A minibinder against bacterial aspartate 1-decarboxylase

The starting design is a 69-residue minibinder of three helices and two strands. It rests its second and third helices on bacterial aspartate 1-decarboxylase and pairs its first strand with the target's N-terminal strand. None of these binders has been made or assayed, so all structures and outcomes are predictions.

Target sequence: MQIHLIKSKIHRVTVTGANLNYIGSITIDENLMDAANLVEGEKIQVVNNSNGERLETYAIPGERGSGEITLNGAAARKVSPGDILILMAYAIMTPEEAKTFQPKLVFPNEKNLLK

Starting binder sequence: GSEEEYEAYASKLTPEELEVFEAAYQNTLEANKGQMSEEEAEDFMADFVEHYVKFEVPDENGDIVIIGQ

This is the structural model for those sequences.
């Protein structure tokens, strides 16, 4: 039996941009990525609490301290600036690994910055 | 509220699944409790049930399916 467990979650960030003319990705302030133990290219599950949309994309780093959350490519059609997102990454592990695994959660402020 | 959702979901799990689910809940809370506001901590239980753990299990035909709610 394999467990799919959240390894990283950034809880309730505000979309700052949407860019149709770029490769499919989500740009995330690198300070948030570091705090959530996310790396460039990692698969991100996105839930849009403002409109109910769900999508999957890949993380790229944004300028540190910017609070940037930008959906790029086709994902840009599923958001508007000001929307509230939950960002999640999952790890696959055995039940024994899951019993001691500690997910990394980040709860940014209203400006998408670390508190 | 969210305690009721947690208990309702947990009641559907096998003993092995429940052990993992409860351990994951406590590990997540312990690792992150100092970073949550009081309101965030109150919402965490329901949030955990909805998103955090999904199990790969065989169905009647032996095909692997994922359950997580």
């Amino acid at each position: 039996m394999q467990i799919h467990l959240i390894k990283s979650k950034i809880h309730r960030v505000t979309v700052t941009g949407a860019n149709l003319n770029y490769i499919g990705s989500i740009t995330i302030d690198e300070n948030l990525m570091d705090a959530a133990n996310l790396v460039e290219g990692e698969k991100i599950q996105v839930v849009n609490n403002s409109n109910g949309e769900r999508l999957e994309t890949y993380a790229i780093p944004g300028e540190r301290g910017s609070g940037e959350i930008t959906l790029n490519g086709a994902a840009a059609r599923k958001v508007s600036p000001g929307d509230i997102l939950i960002l999640m990454a999952y790890a696959i592990m055995t039940p024994e690994e899951a019993k001691t695994f500690q997910p990394k959660l980040v709860f940014p402020n209203e400006k998408n910055l670390l508190k | 509220g969210s305690e009721e959702e947690y208990e309702a979901y947990a009641s559907k799990l096998t003993p092995e699944e429940l052990e993992v689910f409860e351990a994951a809940y406590q590990n997540t809370l312990e690792a992150n409790k100092g970073q949550m506001s009081e309101e965030e901590a109150e919402d965490f239980m329901a949030d955990f049930v909805e998103h955090y753990v999904k199990f790969e299990v065989p169905d009647e035909n032996g095909d692997i399916v994922i359950i997580g709610q």

Binder residues Y52, K54 and E56 form backbone hydrogen bonds with target I6, H4 and Q2. The binder's second helix follows the target from P95 to L105, while its third offers acidic side chains to target K9, R54 and K115. All substitutions are in the binder, and each mutant is compared with the parent, the best design up to that point.

The first mutant changes H to Y at position 51, where the third helix touches target M88 and hydrogen-bonds through its backbone to target Y90. The ranking is essentially unchanged, and the parent stays. Tyrosine keeps both contacts and reaches target V47, but the extra nonpolar contact brings no evident benefit here.

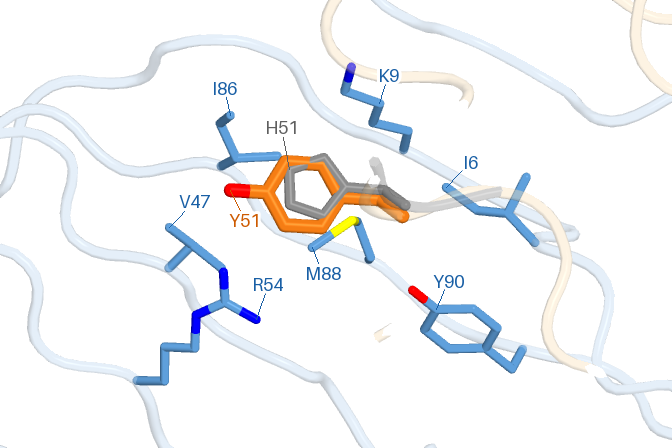
H to Y at position 51, with the old side chain gray, the new one orange, and target residues including V47, M88 and Y90 blue. The close-ups each come from a single predicted structure, whose polar contacts are dashed; the text counts only contacts that most of the models share.

The next combines N to D at position 27, A to S at 31, Q to I at 35 and E to Q at 56. On the target, these sites respectively bond to the K99 backbone, touch Q102, graze K104, L105 and F107, and bond to Q2 and H4. The predicted loss is large, and the binder cannot be placed reliably. Aspartate lacks asparagine's side-chain hydrogen-bond donor, which may contribute.

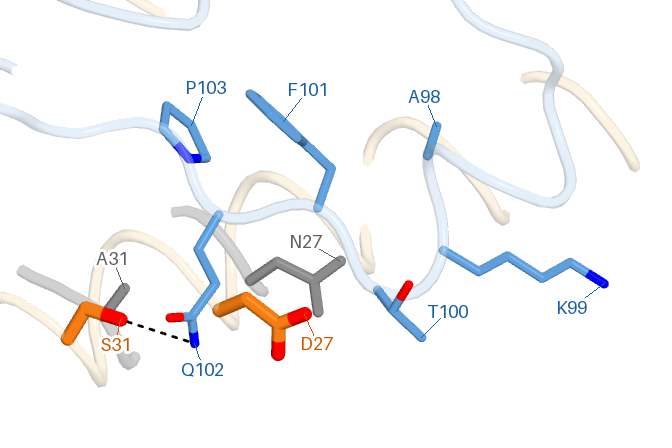
N to D at position 27 and A to S at 31, near target K99, T100 and Q102.

E to Q at position 17, which skims target M1, comes with Y to T at 52 and K to E at 54. The tyrosine lies against target I6, K9 and L105, the lysine against target Y90. This mutant ranks lower and has no dependable docking geometry. Shorter side chains may leave the paired strands less well supported.

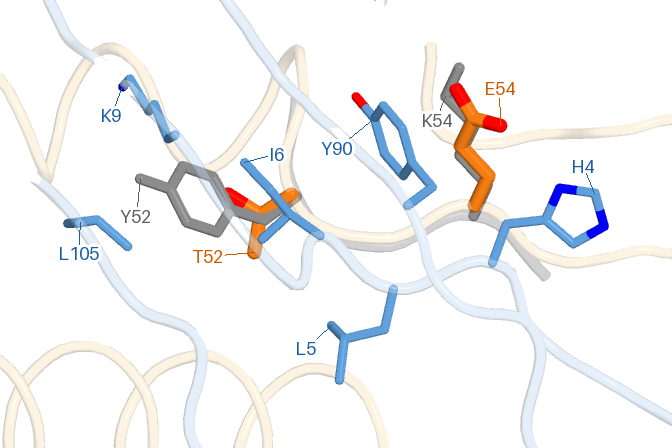
Y to T at position 52 and K to E at 54, near target I6, K9, Y90 and L105.

A single substitution, Y to H at position 52, alters the same ring among target I6, K9 and L105. It ranks higher and becomes the parent. Histidine preserves the backbone pairing and the contacts with target I6 and L105, and hydrogen-bonds to target K9. A compact polar ring may suit this partly charged, partly nonpolar site.

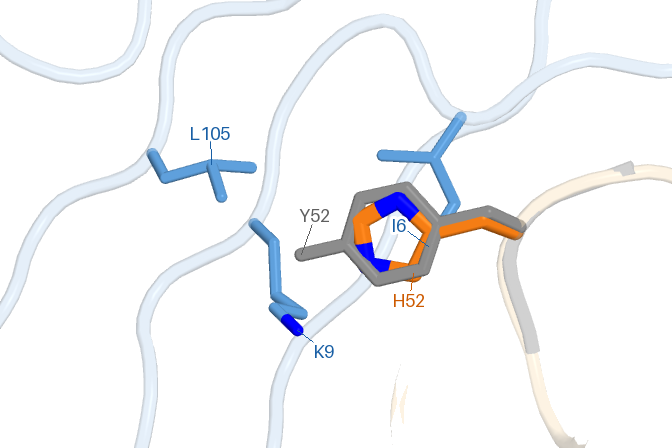
Y to H at position 52, among target I6, K9 and L105.

Another mutant carries A to L at position 23, N to S at 27, F to W at 44 and V to I at 53. The first two sites meet target K99, the third brushes target L105, and the fourth touches target L5. It is far inferior by the score, with no trustworthy pose. Crowding or a lost hydrogen bond could be responsible.

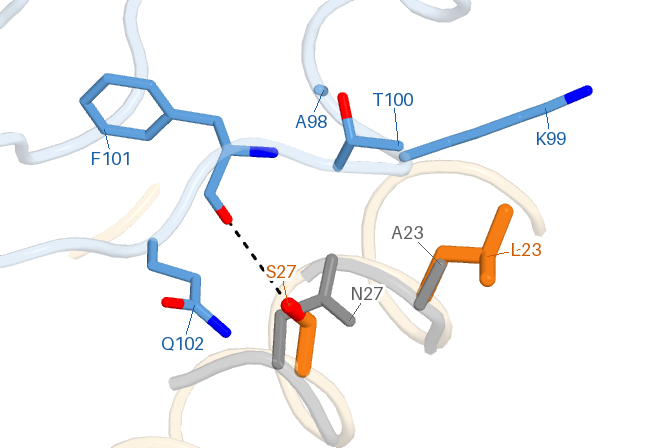
N to S at position 27 and A to L at 23, beside target A98, K99 and T100.

V to L at position 20 and A to D at 23 replace small side chains, the first against target I3 and P95, the second against target K99. A predicted loss follows. Leucine adds contact with that lysine, but aspartate hardly reaches it, and binder E19 loses its salt bridge to it. The pair seems to disturb an arrangement that already accommodates the charge.

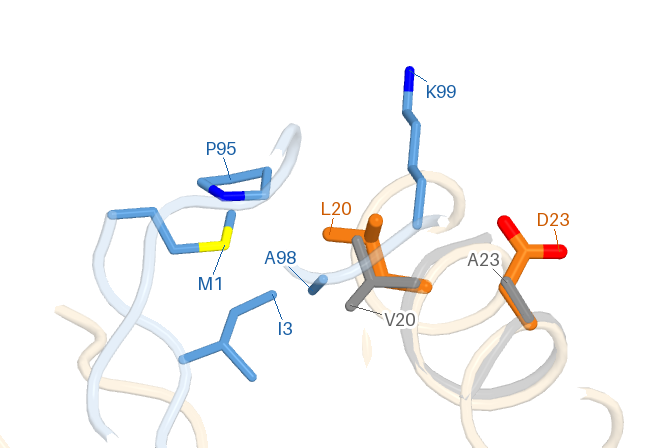
V to L at position 20 and A to D at 23, near target I3, P95 and K99.

Next come E to K at position 16, A to L at 23, Q to R at 35 and E to L at 56. Their target neighbors are, in order, M1, K99, a lightly touched patch around F107, and Q2 with H4. The mutant ranks far lower, and its placement is uncertain. Leucine cannot make glutamate's side-chain hydrogen bond to target H4, one of several possible causes.

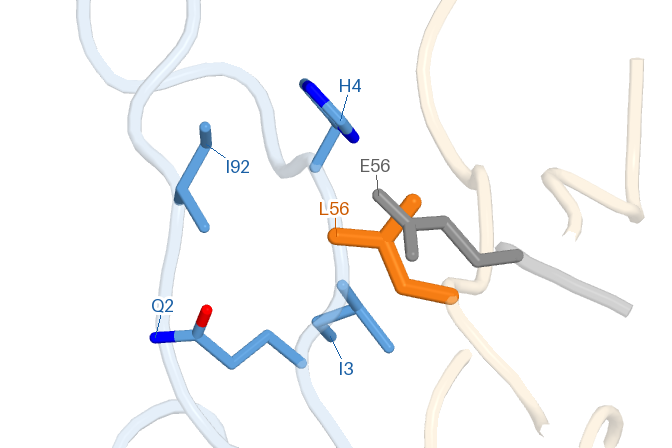
E to L at position 56, beside target Q2 and H4.

E to Q at position 50, H to F at 51 and H to Y at 52 alter residues that respectively form a salt bridge with target R54, touch target M88 and bond to target K9. The result is inferior by the score. Phenylalanine gains target V47 and I86, but the salt bridge and the bond to target K9 disappear. The added packing apparently does not offset the other changes.

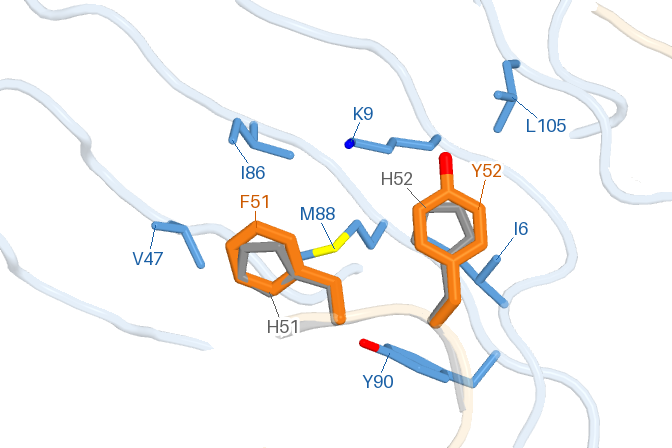
H to Y at position 52 and H to F at 51, near target K9, V47, I86 and M88.

E to Q at position 50 is then paired with H to Y at 51, again facing target R54 and M88. This brings a predicted gain, and both are carried forward. Glutamine gives up the salt bridge, while tyrosine covers target V47, I86 and M88. Burying that nonpolar patch plausibly helps, although tyrosine alone was neutral earlier, so binder Q50 or H52 may also matter.

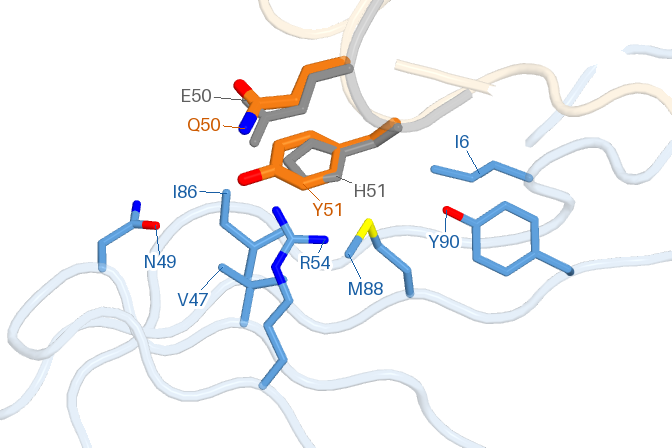
H to Y at position 51 and E to Q at 50, near target V47, R54, I86 and M88.

K to Q at position 12 lies outside the interface. It accompanies E to M at 17, against target M1, and E to D at 40, which touches target F107 and pairs with target K115. The mutant ranks higher and becomes the parent. Those contacts persist and binder V57 reaches target M1, though binder E56 and I66 stop packing against target H4. A more nonpolar setting for the target's methionine may explain the gain.

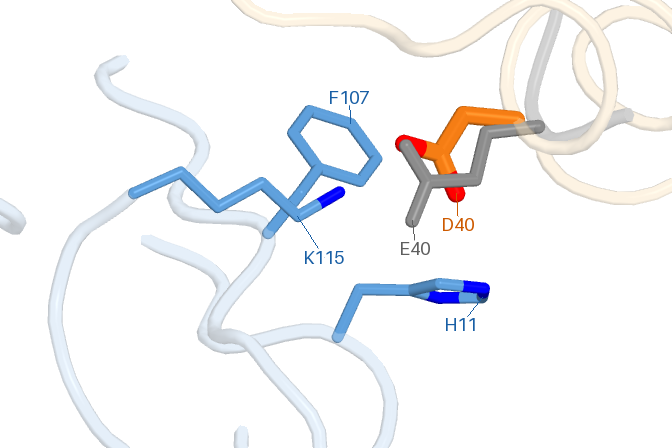
E to D at position 40, near target H11, F107 and K115.

The following mutant has E to G at position 16, E to D at 19, V to A at 53 and I to E at 66, at sites touching target M1, K99, L5 and, faintly, H4. A large predicted loss results, with no reliable arrangement of the complex. Trimming several contact residues probably removes packing, and glycine may loosen the helix.

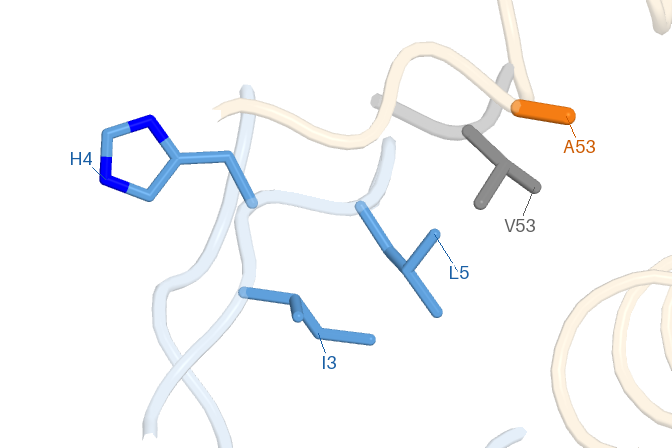
V to A at position 53, beside target I3, H4 and L5.

D to N at position 63 neutralizes a second-strand residue with no lasting target contact. It ranks level with the parent and is not kept. Asparagine also stays clear of the target, and although binder V20 now touches target K99, this charge appears unimportant.

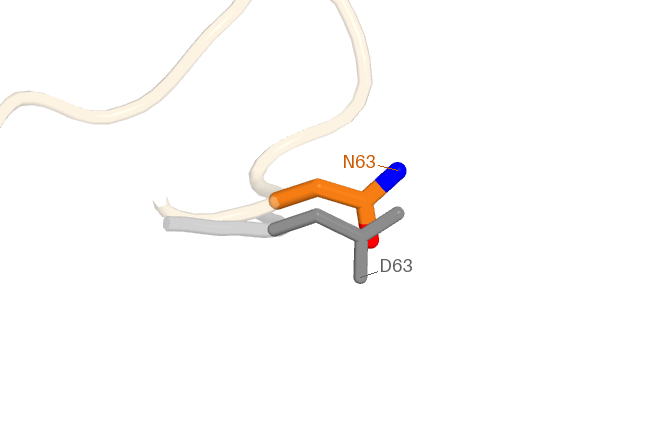
D to N at position 63, with no target residue close enough to draw.

H to Y at position 52 restores the original ring beside target I6, K9 and L105. The reversion ranks lower. Tyrosine also hydrogen-bonds to target K9 here, so that bond alone cannot explain the preference for histidine. Binder V53 loses contact with target L5, suggesting that the larger ring fits less comfortably beside the paired strands.

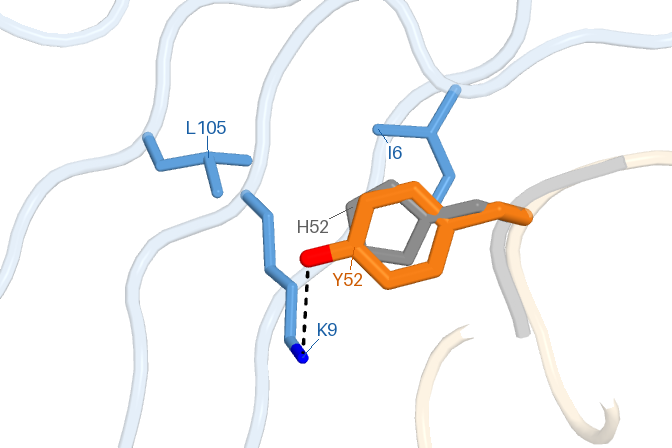
H to Y at position 52, among target I6, K9 and L105.

M to Q at position 17 and Y to H at 51 change residues lying on target M1 and on target V47 and M88, respectively. The pair gives a predicted loss. Glutamine still touches target M1, but binder V57 no longer does, and histidine misses target V47. Reduced nonpolar burial at either site could account for it.

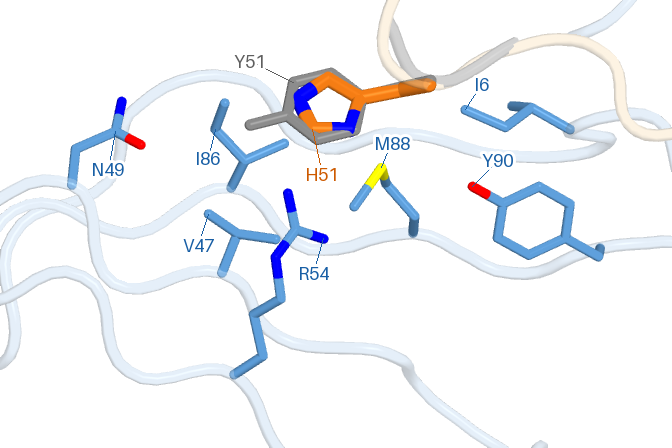
Y to H at position 51, near target V47, M88 and Y90.

N to M at position 32 replaces a residue bonded to the target backbone at P103 and L105. With it come D to I at 40, K to L at 54 and E to H at 56, whose original side chains engage target K115, Y90 and H4. The mutant ranks far lower. Strand pairing survives and methionine lies against target L105 and F107, but the asparagine's bonds, the aspartate's salt bridge and the glutamate's bond to target H4 vanish. New packing seems a poor replacement for these polar interactions.

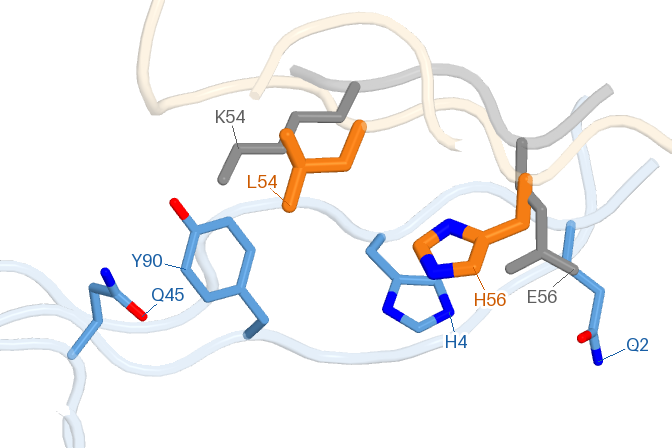
K to L at position 54 and E to H at 56, near target Q2, H4 and Y90.

N to E at position 32 alters the same backbone-binding residue, alongside F to S at 55 and V to L at 57, which touch target I3 and M1. The predicted loss is large, and no convincing pose emerges. Glutamate's side chain cannot donate a bond to a backbone carbonyl and serine buries little surface, so either could contribute.

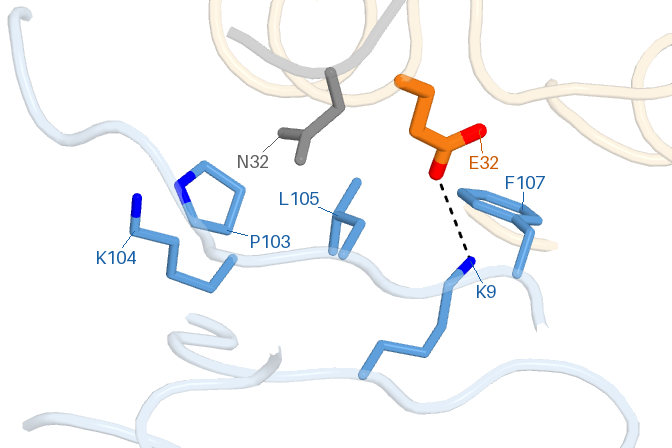
N to E at position 32, near target P103, K104 and L105.

G to S at position 1, Y to M at 9, D to N at 63 and I to T at 64 all affect residues without persistent target contacts. This mutant is superior by the score and becomes the parent. The new residues remain off the interface, while binder V20 gains target K99. The contacts offer no clear explanation.

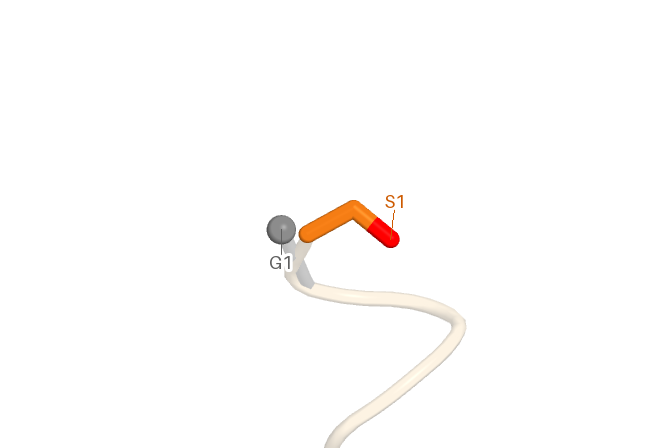
G to S at position 1, with no target residue close enough to draw.

E to V at position 16 and V to E at 57 both change neighbors of target M1. They join A to W at 24, which just reaches target L5 and A98, and K to F at 54, against target Y90. The combination is far inferior by the score and has no well-defined pose. Tryptophan may not fit in alanine's space, though its effect is not isolated.

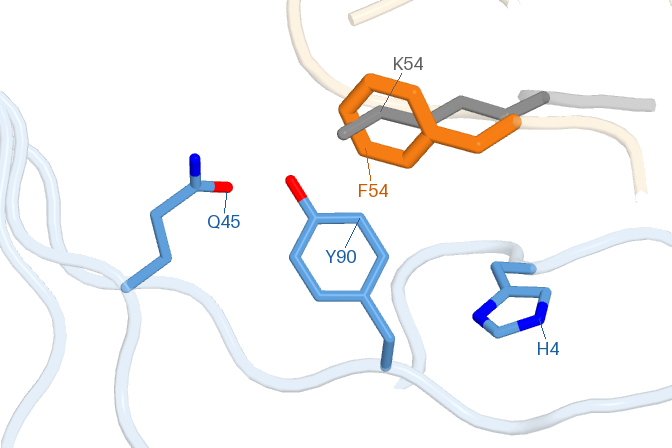
K to F at position 54, near target H4, Q45 and Y90.

G to D at position 34, A to G at 46, V to A at 49 and P to E at 58 again involve no sustained target contact. The mutant ranks higher and is kept. The new residues make no steady contact either, but binder F44 settles against target L105 and binder F55 against target M1. A small adjustment of the binder's fold is a possible cause.

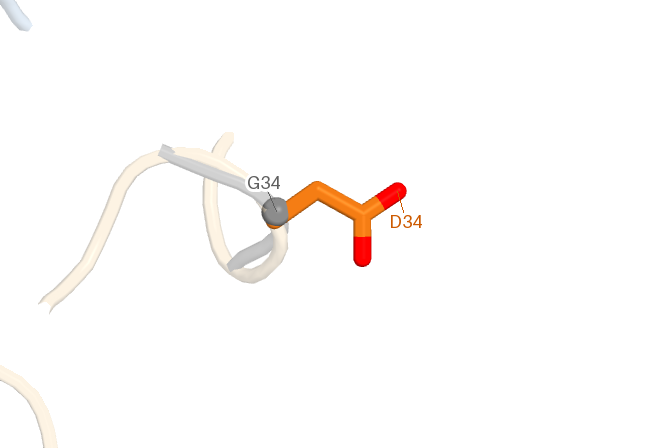
G to D at position 34, with no target residue close enough to draw.

This mutant is the best design overall and ranks far higher than the start, with a confidently predicted interface. It carries M17, D40, Y51 and H52 at the interface, together with S1, M9, Q12, D34, G46, A49, Q50, E58, N63 and T64.

Final binder sequence: SSEEEYEAMASQLTPEMLEVFEAAYQNTLEANKDQMSEEDAEDFMGDFAQYHVKFEVEDENGNTVIIGQ

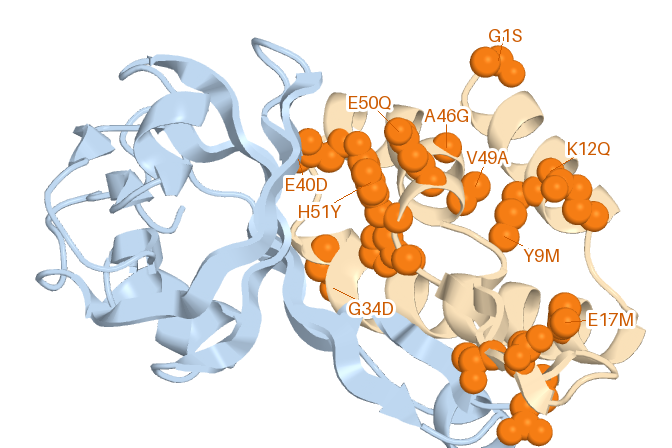
The final complex, with the target pale blue, the binder pale orange, and side chains that differ from the start as orange spheres.

The predictions favor a binder whose backbone at positions 52, 54 and 56 pairs with target I6, H4 and Q2. Histidine over tyrosine at 52 is the best-supported preference, isolated in both directions. Less certainly, they favor tyrosine at 51, alongside glutamine at 50, over target V47, I86 and M88, and nonpolar side chains at 17, 20, 53, 55 and 57 around target M1, I3 and L5. The favored designs keep asparagines at 27 and 32 for the target backbone, glutamate at 56 for target H4, and acids at 19 and 47 for target K99 and K9. An acid also remains at 40 beside target F107, although its salt bridge is absent from the final model.

The changes to avoid are inferred mostly from combined substitutions: enlarging the alanines at 23 and 24, replacing the hydrogen-bonding side chains at 27, 32 and 56, and shrinking the nonpolar residues at 53 and 55. Each appears only in mutants with a predicted loss.